# Reading a nanobody interface on the flavin reductase NtaB

The target is NtaB, an NADH-dependent FMN reductase from an unclassified member of the Beijerinckiaceae; the sequence shown may be one domain of the protein. It is an enzyme that uses NADH to reduce FMN.

Target sequence: MTSPIAAAPFDPQAFKAVMRKIAGTVTVIATASATGLHGMTATAMCSVSAEPPMVLIVVNRSARTHLHIDTKKAFTVSILGEDQLDVANLFAGKDDHPFAQVAHRLLADGCPVIEGAAAHVHCMVESQLDAGTHTIFVGRVLDADASAALPLLYQDARYGRLAGD

The binder is a nanobody, a single antibody domain that reaches its target mainly through three loops, CDR1, CDR2 and CDR3.

Starting binder sequence: EVQLVESGGGLVQAGGFLRLSCELRGSTVSDYFTAWFRQAPGKEREFVAGMDANGRALEFVKGRFTISRDNAKSTVYLQMSSLKPEDTAIYFCARLDWFGSLGDPSEYDYWGRGTQVTVSS

Backbone model:
Amino acid sequence: MTSPIAAAPFDPQAFKAVMRKIAGTVTVIATASATGLHGMTATAMCSVSAEPPMVLIVVNRSARTHLHIDTKKAFTVSILGEDQLDVANLFAGKDDHPFAQVAHRLLADGCPVIEGAAAHVHCMVESQLDAGTHTIFVGRVLDADASAALPLLYQDARYGRLAGD
Amino acid sequence: EVQLVESGGGLVQAGGFLRLSCELRGSTVSDYFTAWFRQAPGKEREFVAGMDANGRALEFVKGRFTISRDNAKSTVYLQMSSLKPEDTAIYFCARLDWFGSLGDPSEYDYWGRGTQVTVSS
């Protein structure tokens, strides 16, 4: 058995500099449990497939919401509207009852959708994979809708909106 | 290199006022998301307020805590008013280079040592 080759550490600041270039939509990833509703502010959503409709989310295993998604095997992603920075702020904290402070509606399985969002998807978890400190949850879309609201963006340490030109 | 230095903590009576400062050394405050977290004894760190590179504030303790900054001094402030005993905690300044989840302390790249705030009844 040959010894494993020790890899030189890659500079994490170089990685972060690249990630800052990626514009993301600001979302609330949410789910439900026997004890209530749970959600977190995140940018880590990506499309996977149109047939069948599938997305993925990437959730830190240390987040409270991770446990509840993993247990329920269902989640929503509410893509926040550009005027919903206050909602992003609400779900960044550790408020015990954040859904008491924001207009929302419940879907058939009890998962919440944020009212006024630019769009949402409602998913069952079809598969999942641990990667580093995070879990990738691959969701099969059960329901989706979009509104006229434009999405809140985040790029290069800045909240913003897509420019008209 | 990058160092975040908090100051301004102390003992204050309920209903009082306090201003915390975080000096960002080796870093430009207008290039990064900077946040305040707090940690009460036996509790996890929780997001209190943040400011993006453009100076847009996110404030979790609405109506009582306000985040601001002074670019010339490379300093971010937390103005705390109407303080309550439950605000007692160590307050930390942190810099975020990129996020998948805003309120997750493990996503933050640099942390200060913290400053103690104690609110007496």

Residues are numbered straight along each chain. Every structure and every outcome below was computed, and none was measured in the laboratory.

The site on the target mixes three kinds of surface. Basic side chains (K16, R20, K94, R158) offer positive charge. Apolar ones (F15, M19, L85, A88, A92) offer greasy patches. Polar groups (Q13, N60, N89) and the exposed backbone of the strand and loop at T41 and T43 offer hydrogen bonds. In the starting model, CDR3 lay across K16, M19 and the T41–T43 stretch, CDR2 covered A157, R158 and Y159, and CDR1 reached R20 and Y159.

Each design below changed the parent, meaning the best design so far. A useful exercise is to guess each outcome before reading it.

## 1. W98Y, F99Q and G103I

All three positions lie in CDR3. In the parent, W98 covered the target's K16 and M19. F99 packed against T43 and Y154, and its backbone hydrogen-bonded to T43. G103 made slight contact with A92.

The binder bearing these substitutions was predicted to stick to the target far worse than the parent, which was kept. The model settled on no reliable placement for the new residues. One likely reason is that Q99 put a polar group where an aromatic ring had packed, though the three changes cannot be separated.

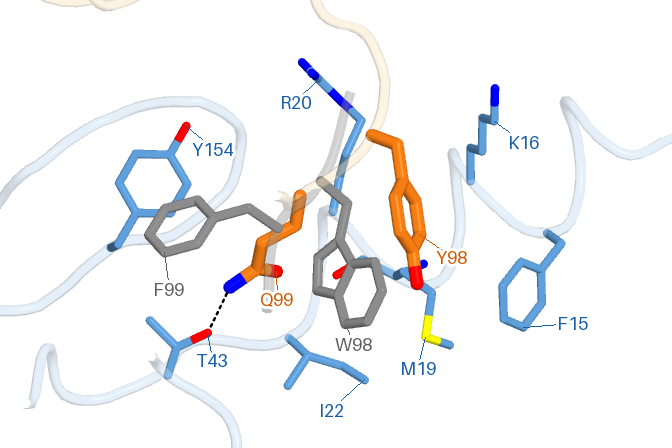
W98Y and F99Q near target residues K16, M19, R20, T43 and Y154, with the old side chains gray, the new ones orange and the target's residues blue. Throughout, dashed lines are the polar contacts of just the one model drawn; the text goes by what most predictions agree on, which may be fewer bonds.

## 2. D52V

D52, in CDR2, packed on the target's R158 and Y159, and its side chain hydrogen-bonded to the backbone of Y159. The substitution was D to V at position 52.

D52V, placed in the parent, was predicted to shift binding very unfavorably, so D52 stayed. No dependable pose emerged for V52. Valine is apolar and cannot make the lost hydrogen bond, nor does it carry a negative charge to set beside R158, which probably explains the large drop.

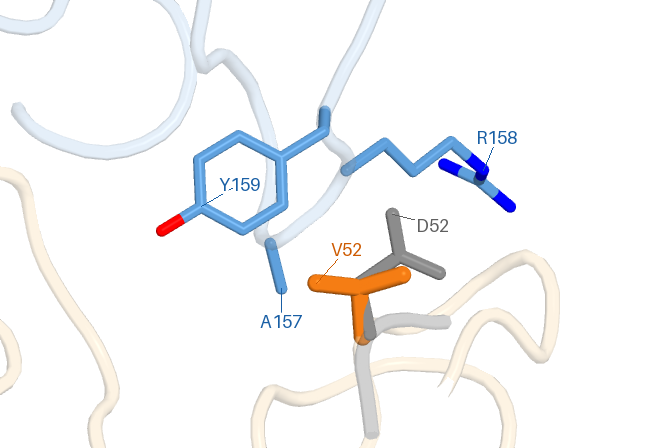
D52V beside target residues A157, R158 and Y159.

## 3. S106D

S106, in CDR3, hydrogen-bonded to the target's N60. The substitution was S to D at position 106.

Looking at S106D, the predicted verdict on binding was neutral, and the parent was left unchanged. D106 hydrogen-bonded to S62 instead of N60, while the neighboring D104 lost its own bond to N60. A gain in one place and a loss in another may simply have balanced.

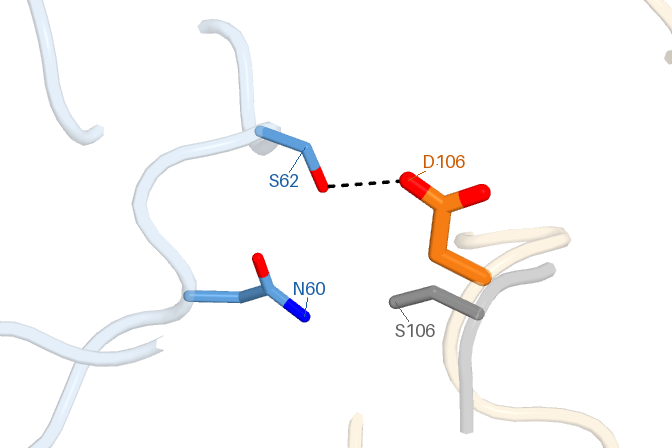
S106D with target residues N60 and S62.

## 4. Y32D

Y32, in CDR1, packed against the target's R20. The substitution was Y to D at position 32, trading an aromatic ring for a small acid.

The predicted effect of Y32D was unfavorable for binding, and Y32 was retained. An acid near an arginine might look attractive on paper, but the model found no trustworthy position for D32. The smaller side chain probably could not replace the surface that the ring had covered.

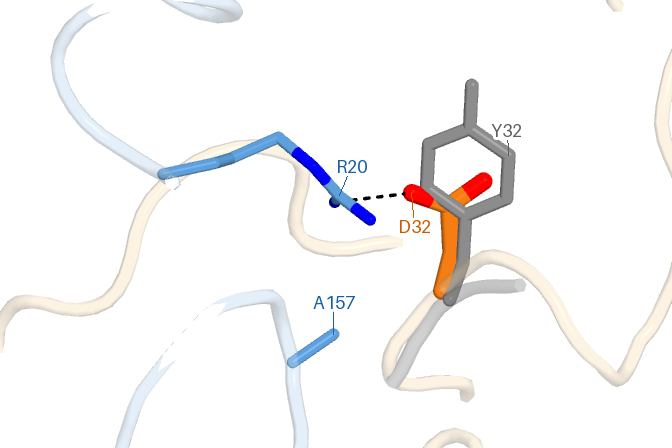
Y32D near target residues R20 and A157.

## 5. F33Y, G100L and S106D

F33, in CDR1, packed on the target's Y159. In CDR3, G100 paired backbone to backbone with T43, and S106 hydrogen-bonded to N60. This design changed all three.

Once these substitutions were made, the binder was predicted to grip the target more tightly than the parent did, so all three were carried forward. Y33 made light contact with Y154, A157 and Y159. L100 kept the backbone pairing with T43 and added packing on A44. D106 sat only lightly against N60 and S62, and the framework residue F47 gained contact with G93.

S106D alone had been neutral, so the gain probably needed F33Y, G100L or the combination. The apolar contact made by L100 is one plausible contributor.

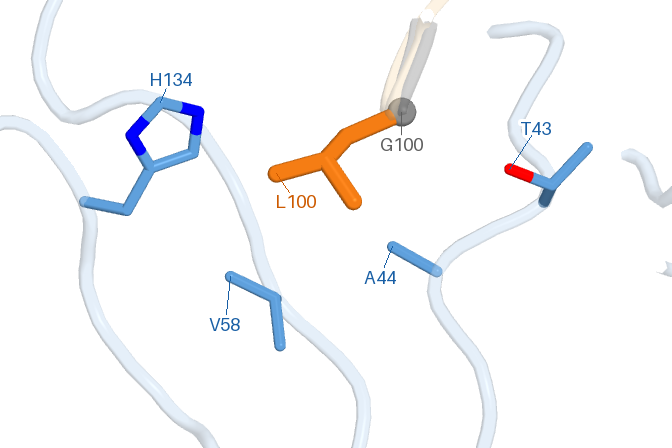
G100L with target residues T43, A44, V58 and H134.

## 6. E107D

E107, in CDR3, made slight contact with the target's H134. The substitution was E to D at position 107, which keeps the charge but shortens the side chain.

The binder bearing E107D was predicted to stick to the target about as well as the parent, and E107 was kept. D107 lay lightly against N60 instead. Nearby, S101 exchanged its hydrogen bond to the backbone of T41 for packing on A42. With the charge preserved and only slight contact at stake, a small effect is unsurprising.

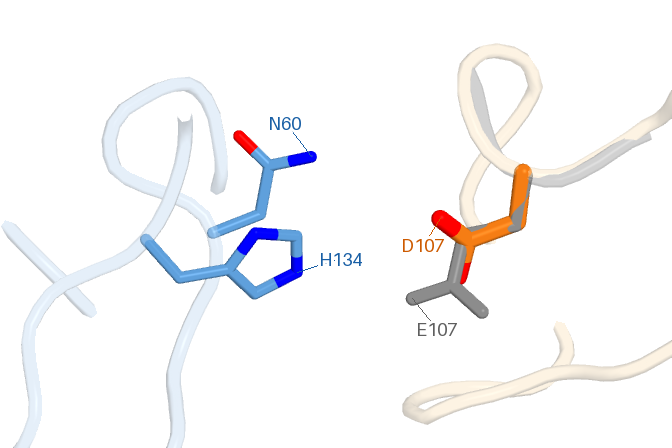
E107D with target residues N60 and H134.

## 7. S101T and D109E

Both positions are in CDR3. The side chain of S101 hydrogen-bonded to the backbone of the target's T41, and D109 formed a salt bridge with K16.

The two substitutions, placed in the parent, were predicted to shift binding favorably, and both were carried forward. T101 packed on M40 in place of the old hydrogen bond, while E109 kept the salt bridge with K16. The extra methyl group of threonine probably helped by meeting the apolar M40, but the pair was tested together, so neither change can claim the gain.

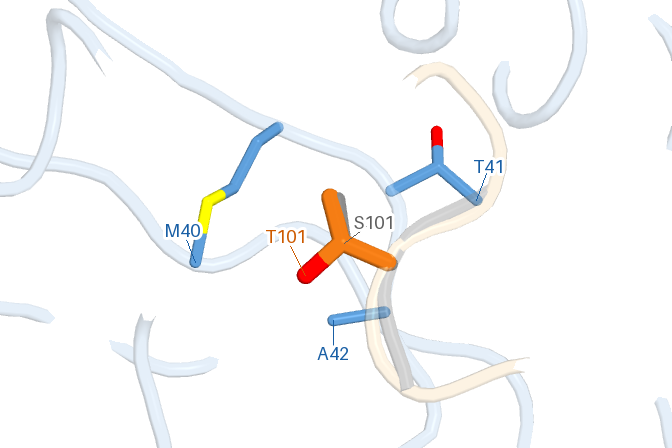
S101T with target residues M40, T41 and A42.

## 8. Y33K and D97G

Y33, in CDR1, lay lightly against the target's Y154, A157 and Y159. D97, in CDR3, packed on K16. This design put lysine at 33 and glycine at 97.

Looking at Y33K with D97G, the predicted verdict on binding was strongly unfavorable, and the parent stood. Neither new residue received a reliable placement. Glycine has no side chain with which to cover the target, which may account for part of the loss; the share due to lysine is unknown.

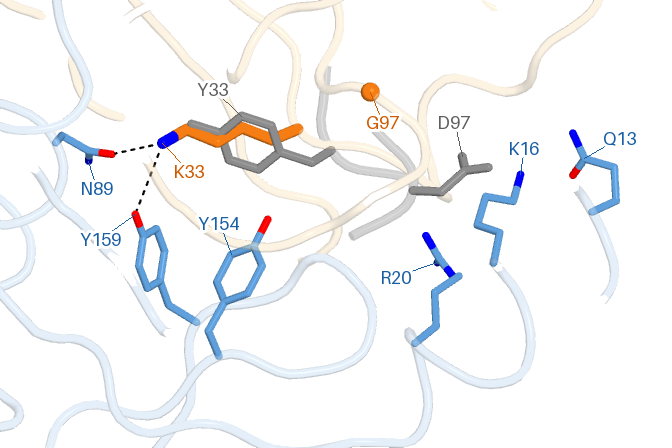
Y33K and D97G near target residues Q13, K16, R20, Y154 and Y159.

## 9. A53G, T101S and E109D

A53, in CDR2, paired backbone to backbone with the target's A157 and packed on A157 and R158. T101 packed on M40, and E109 bridged to K16. Two of these substitutions restored the earlier residues at 101 and 109.

The predicted effect was unfavorable for binding, and the parent kept A53, T101 and E109. G53 held the backbone pairing but lost its packing. S101 regained the hydrogen bond to the backbone of T41 but left M40, D109 kept the salt bridge, and D106 lost its bond to N60. Reduced apolar contact is a reasonable explanation, without showing which change mattered most.

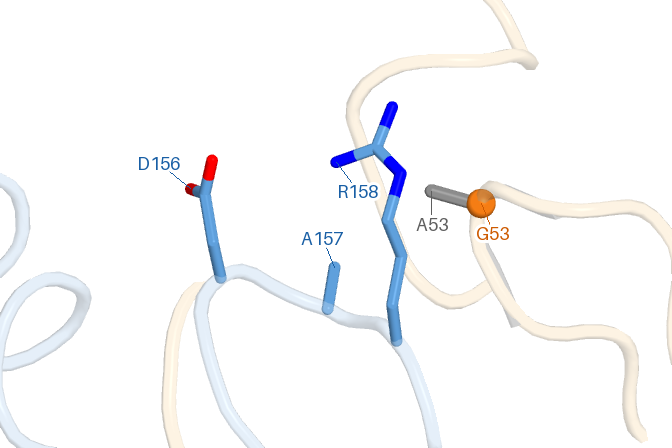
A53G with target residues D156, A157 and R158.

## 10. L58K, F99I and D106H

L58, in CDR2, packed on the target's L85, N89 and Y159. F99 packed on A42, T43 and Y154 and held its backbone bond to T43. D106 hydrogen-bonded to N60 and S62.

Once these three substitutions were made, the binder was predicted to grip the target far more loosely than the parent did, and none was kept. The model gave no firm placement for any of them. Lysine brings a charge to a largely apolar pocket around L85, a likely cost, but the design cannot isolate it.

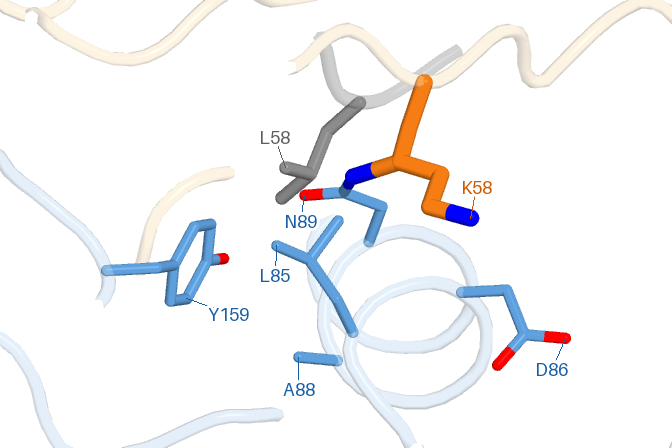
L58K near target residues L85, D86, A88, N89 and Y159.

## 11. D31R and Y110W

D31, in CDR1, hydrogen-bonded to the target's R20 through its backbone. Y110, in CDR3, hydrogen-bonded to Q13.

The binder bearing D31R and Y110W was predicted to stick to the target worse than the parent, so D31 and Y110 remained. R31 kept the backbone bond, as a backbone contact can survive a change of side chain. W110 touched Q13 only lightly and lost the hydrogen bond, one plausible reason for the decline.

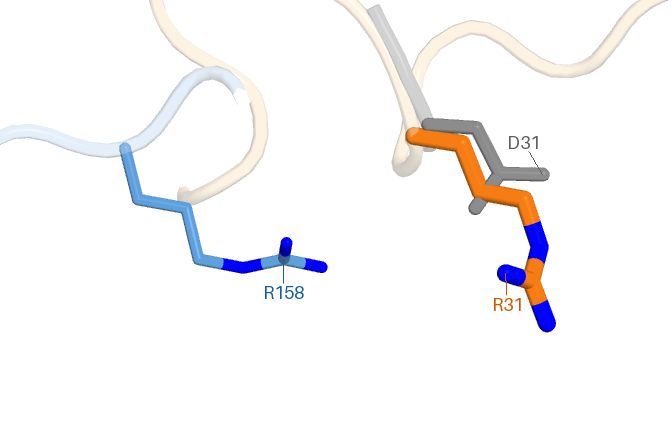
D31R near target residue R158.

## 12. F99M, G103R and D106E

All three positions are in CDR3. F99 packed on the target's A42, T43 and Y154, G103 lay lightly against A92, and D106 hydrogen-bonded to N60 and S62.

These substitutions, placed in the parent, were predicted to shift binding very unfavorably, and the parent was unchanged. No new residue had a dependable pose. Arginine is far bulkier than glycine, so crowding at position 103 is a fair suspicion, though not one this design proves.

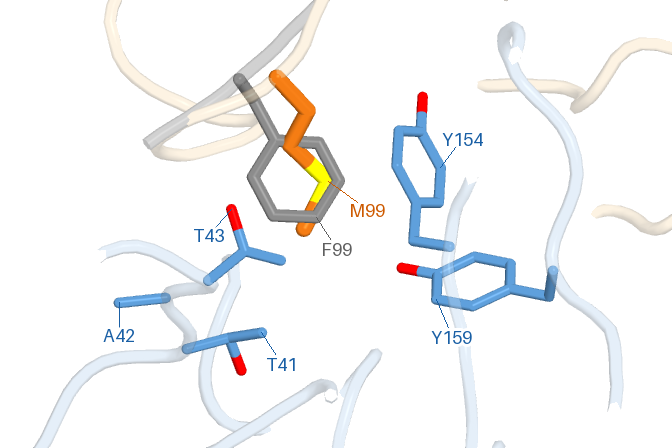
F99M with target residues T41, A42, T43, Y154 and Y159.

## 13. E107D, in the current parent

This was the same substitution as in design 6, now made alongside T101 and E109. E107 again made slight contact with the target's H134.

Looking at E107D here, the predicted verdict on binding was unfavorable, and E107 stayed. D107 made no lasting contact with the target, and D106 lost its hydrogen bond to N60. That lost bond may explain the result. The earlier neutral outcome suggests that the effect depends on the surrounding residues.

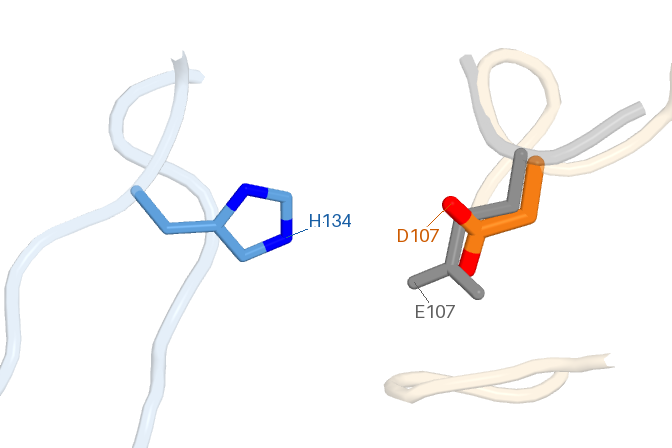
E107D near target residue H134.

## 14. A53S, L58I and F99I

A53 and L58 are in CDR2 and F99 is in CDR3. They covered, respectively, the target's A157 and R158; L85, N89 and Y159; and A42, T43 and Y154. By size and polarity, these were modest substitutions.

Their predicted effect was nonetheless strongly unfavorable for binding, and all three were dropped. The model offered no reliable pose. Isoleucine is apolar like phenylalanine but lacks the aromatic ring, which may matter beside Y154. The three contributions remain entangled.

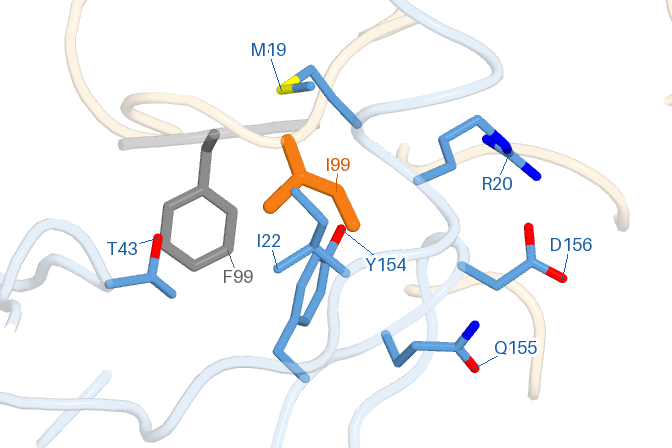
F99I laid onto the earlier design's pose, with target residues M19, R20, T43, Y154 and Q155.

## 15. L58Y

L58 packed on the target's L85, N89 and Y159. The substitution was L to Y at position 58.

Once L58Y was made, the binder was predicted to grip the target about as tightly as the parent did, and L58 was kept. Y58 packed on N89 and L90, giving up L85 and Y159. Tyrosine still offers a broad, uncharged surface, which probably let new contacts stand in for old ones.

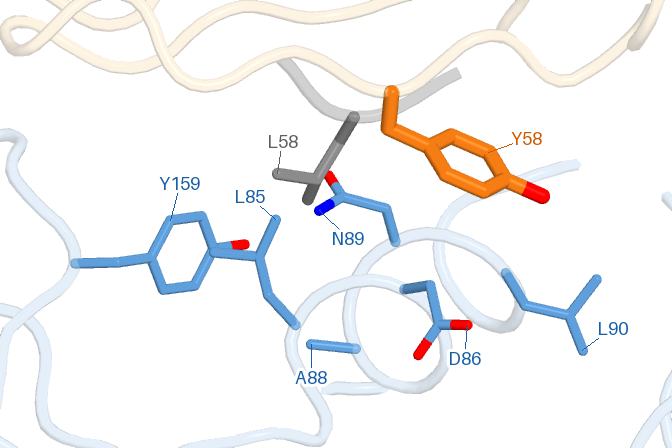
L58Y with target residues L85, N89, L90 and Y159.

## 16. D97Q

D97, in CDR3, packed on the target's K16, with no salt bridge in the model. The substitution was D to Q at position 97, replacing an acid with a longer, neutral amide.

The binder bearing D97Q was predicted to stick to the target far better than the parent, and Q97 was carried forward. It hydrogen-bonded to Q13 and R20, packed on R20, and made a backbone bond to Y154. W98 also came to pack on R20, and the side chain of N54 now bonded to the backbone of Y159 rather than to R158. In exchange, Y32 left R20 and R56 left L85.

Because this was a single substitution, the gain belongs to it. The likely reason is that the longer amide could reach polar partners that the aspartate had not engaged.

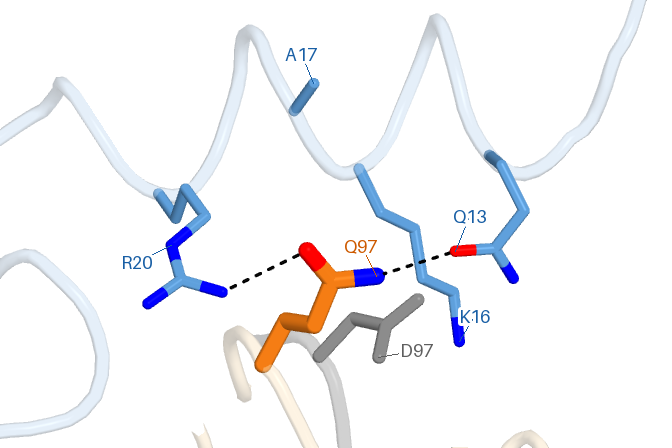
D97Q with target residues Q13, K16, A17 and R20.

## 17. N54D and F99Y

N54, in CDR2, packed on the target's R158 and hydrogen-bonded to the backbone of Y159. F99 packed on A42, T43 and Y154.

The two substitutions, placed in the parent, were predicted to shift binding unfavorably, and neither was kept. Yet D54 formed a salt bridge with R158, and Y99 kept its old contacts while adding packing and a hydrogen bond to Y159. R56 and L58 gained contacts as well. N54's bond to the backbone of Y159 was lost, but the contacts as a whole do not explain the decline.

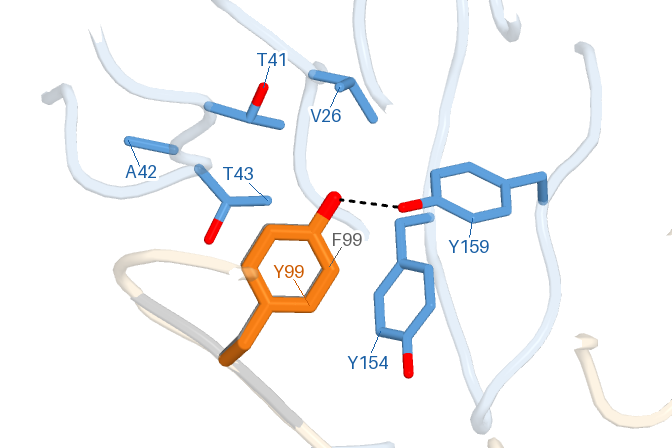
F99Y with target residues T41, A42, T43, Y154 and Y159.

## 18. G103Y

G103, in CDR3, made slight contact with the target's A92. The substitution was G to Y at position 103.

Looking at G103Y, the predicted verdict on binding was strongly unfavorable, and G103 stayed. The model found no trustworthy pose for Y103. Here the change stood alone, and the most likely reason is bulk: there was probably little room for a large side chain.

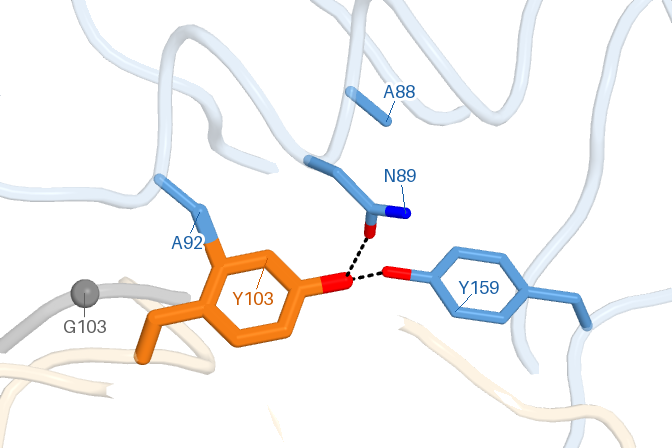
G103Y with target residues A88, N89, A92 and Y159.

## The final design

The best design overall was the one from design 16. It carries F33Y, D97Q, G100L, S101T, S106D and D109E, and its binding was predicted to be far better than that of the starting nanobody.

Final binder sequence: EVQLVESGGGLVQAGGFLRLSCELRGSTVSDYYTAWFRQAPGKEREFVAGMDANGRALEFVKGRFTISRDNAKSTVYLQMSSLKPEDTAIYFCARLQWFLTLGDPDEYEYWGRGTQVTVSS

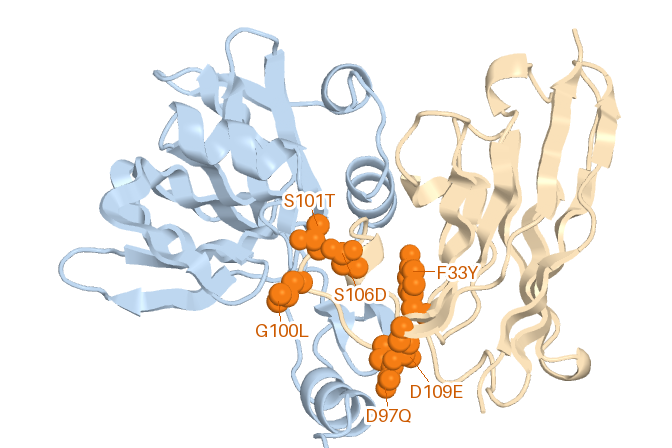
The whole final complex, with the target pale blue, the binder pale orange, and the side chains that differ from the start shown as orange spheres.

## What this target wants from a binder

CDR3 carries much of the modelled interface. At position 97, the predictions favor a neutral side chain long enough to hydrogen-bond with the target's Q13 and R20; glutamine gave the clearest gain. At 98, tryptophan covers F15, M19 and R20, and its only replacement came in a failed trio. At 99, phenylalanine is the safest choice: glutamine, isoleucine, methionine and tyrosine all appeared in weaker designs, though never alone. Leucine at 100, threonine at 101 and glutamate at 109 came with predicted gains, but always in company. They offer apolar contact to A44 and M40, and length and charge toward K16.

Position 103 should stay glycine. Tyrosine alone was predicted to be very harmful, and isoleucine and arginine appeared only in poor designs. At 106, aspartate can bond to N60, but by itself it brought no gain. Glutamate at 107 is the cautious choice, since shortening it was neutral in one parent and unfavorable in another.

In CDR2, D52 should keep its acid for the backbone of Y159, beside R158. A53 suits the tight contact with A157, though its replacements were never tested alone. Position 58 favors a broad, uncharged side chain: leucine and tyrosine were predicted to be equivalent, while lysine and isoleucine were seen only in failed groups. In CDR1, Y32 was better kept than exchanged for aspartate.

Above all, the predictions advise against bulk at 103, against losing the polar contact of D52, and against assuming that an added salt bridge or hydrogen bond must improve binding.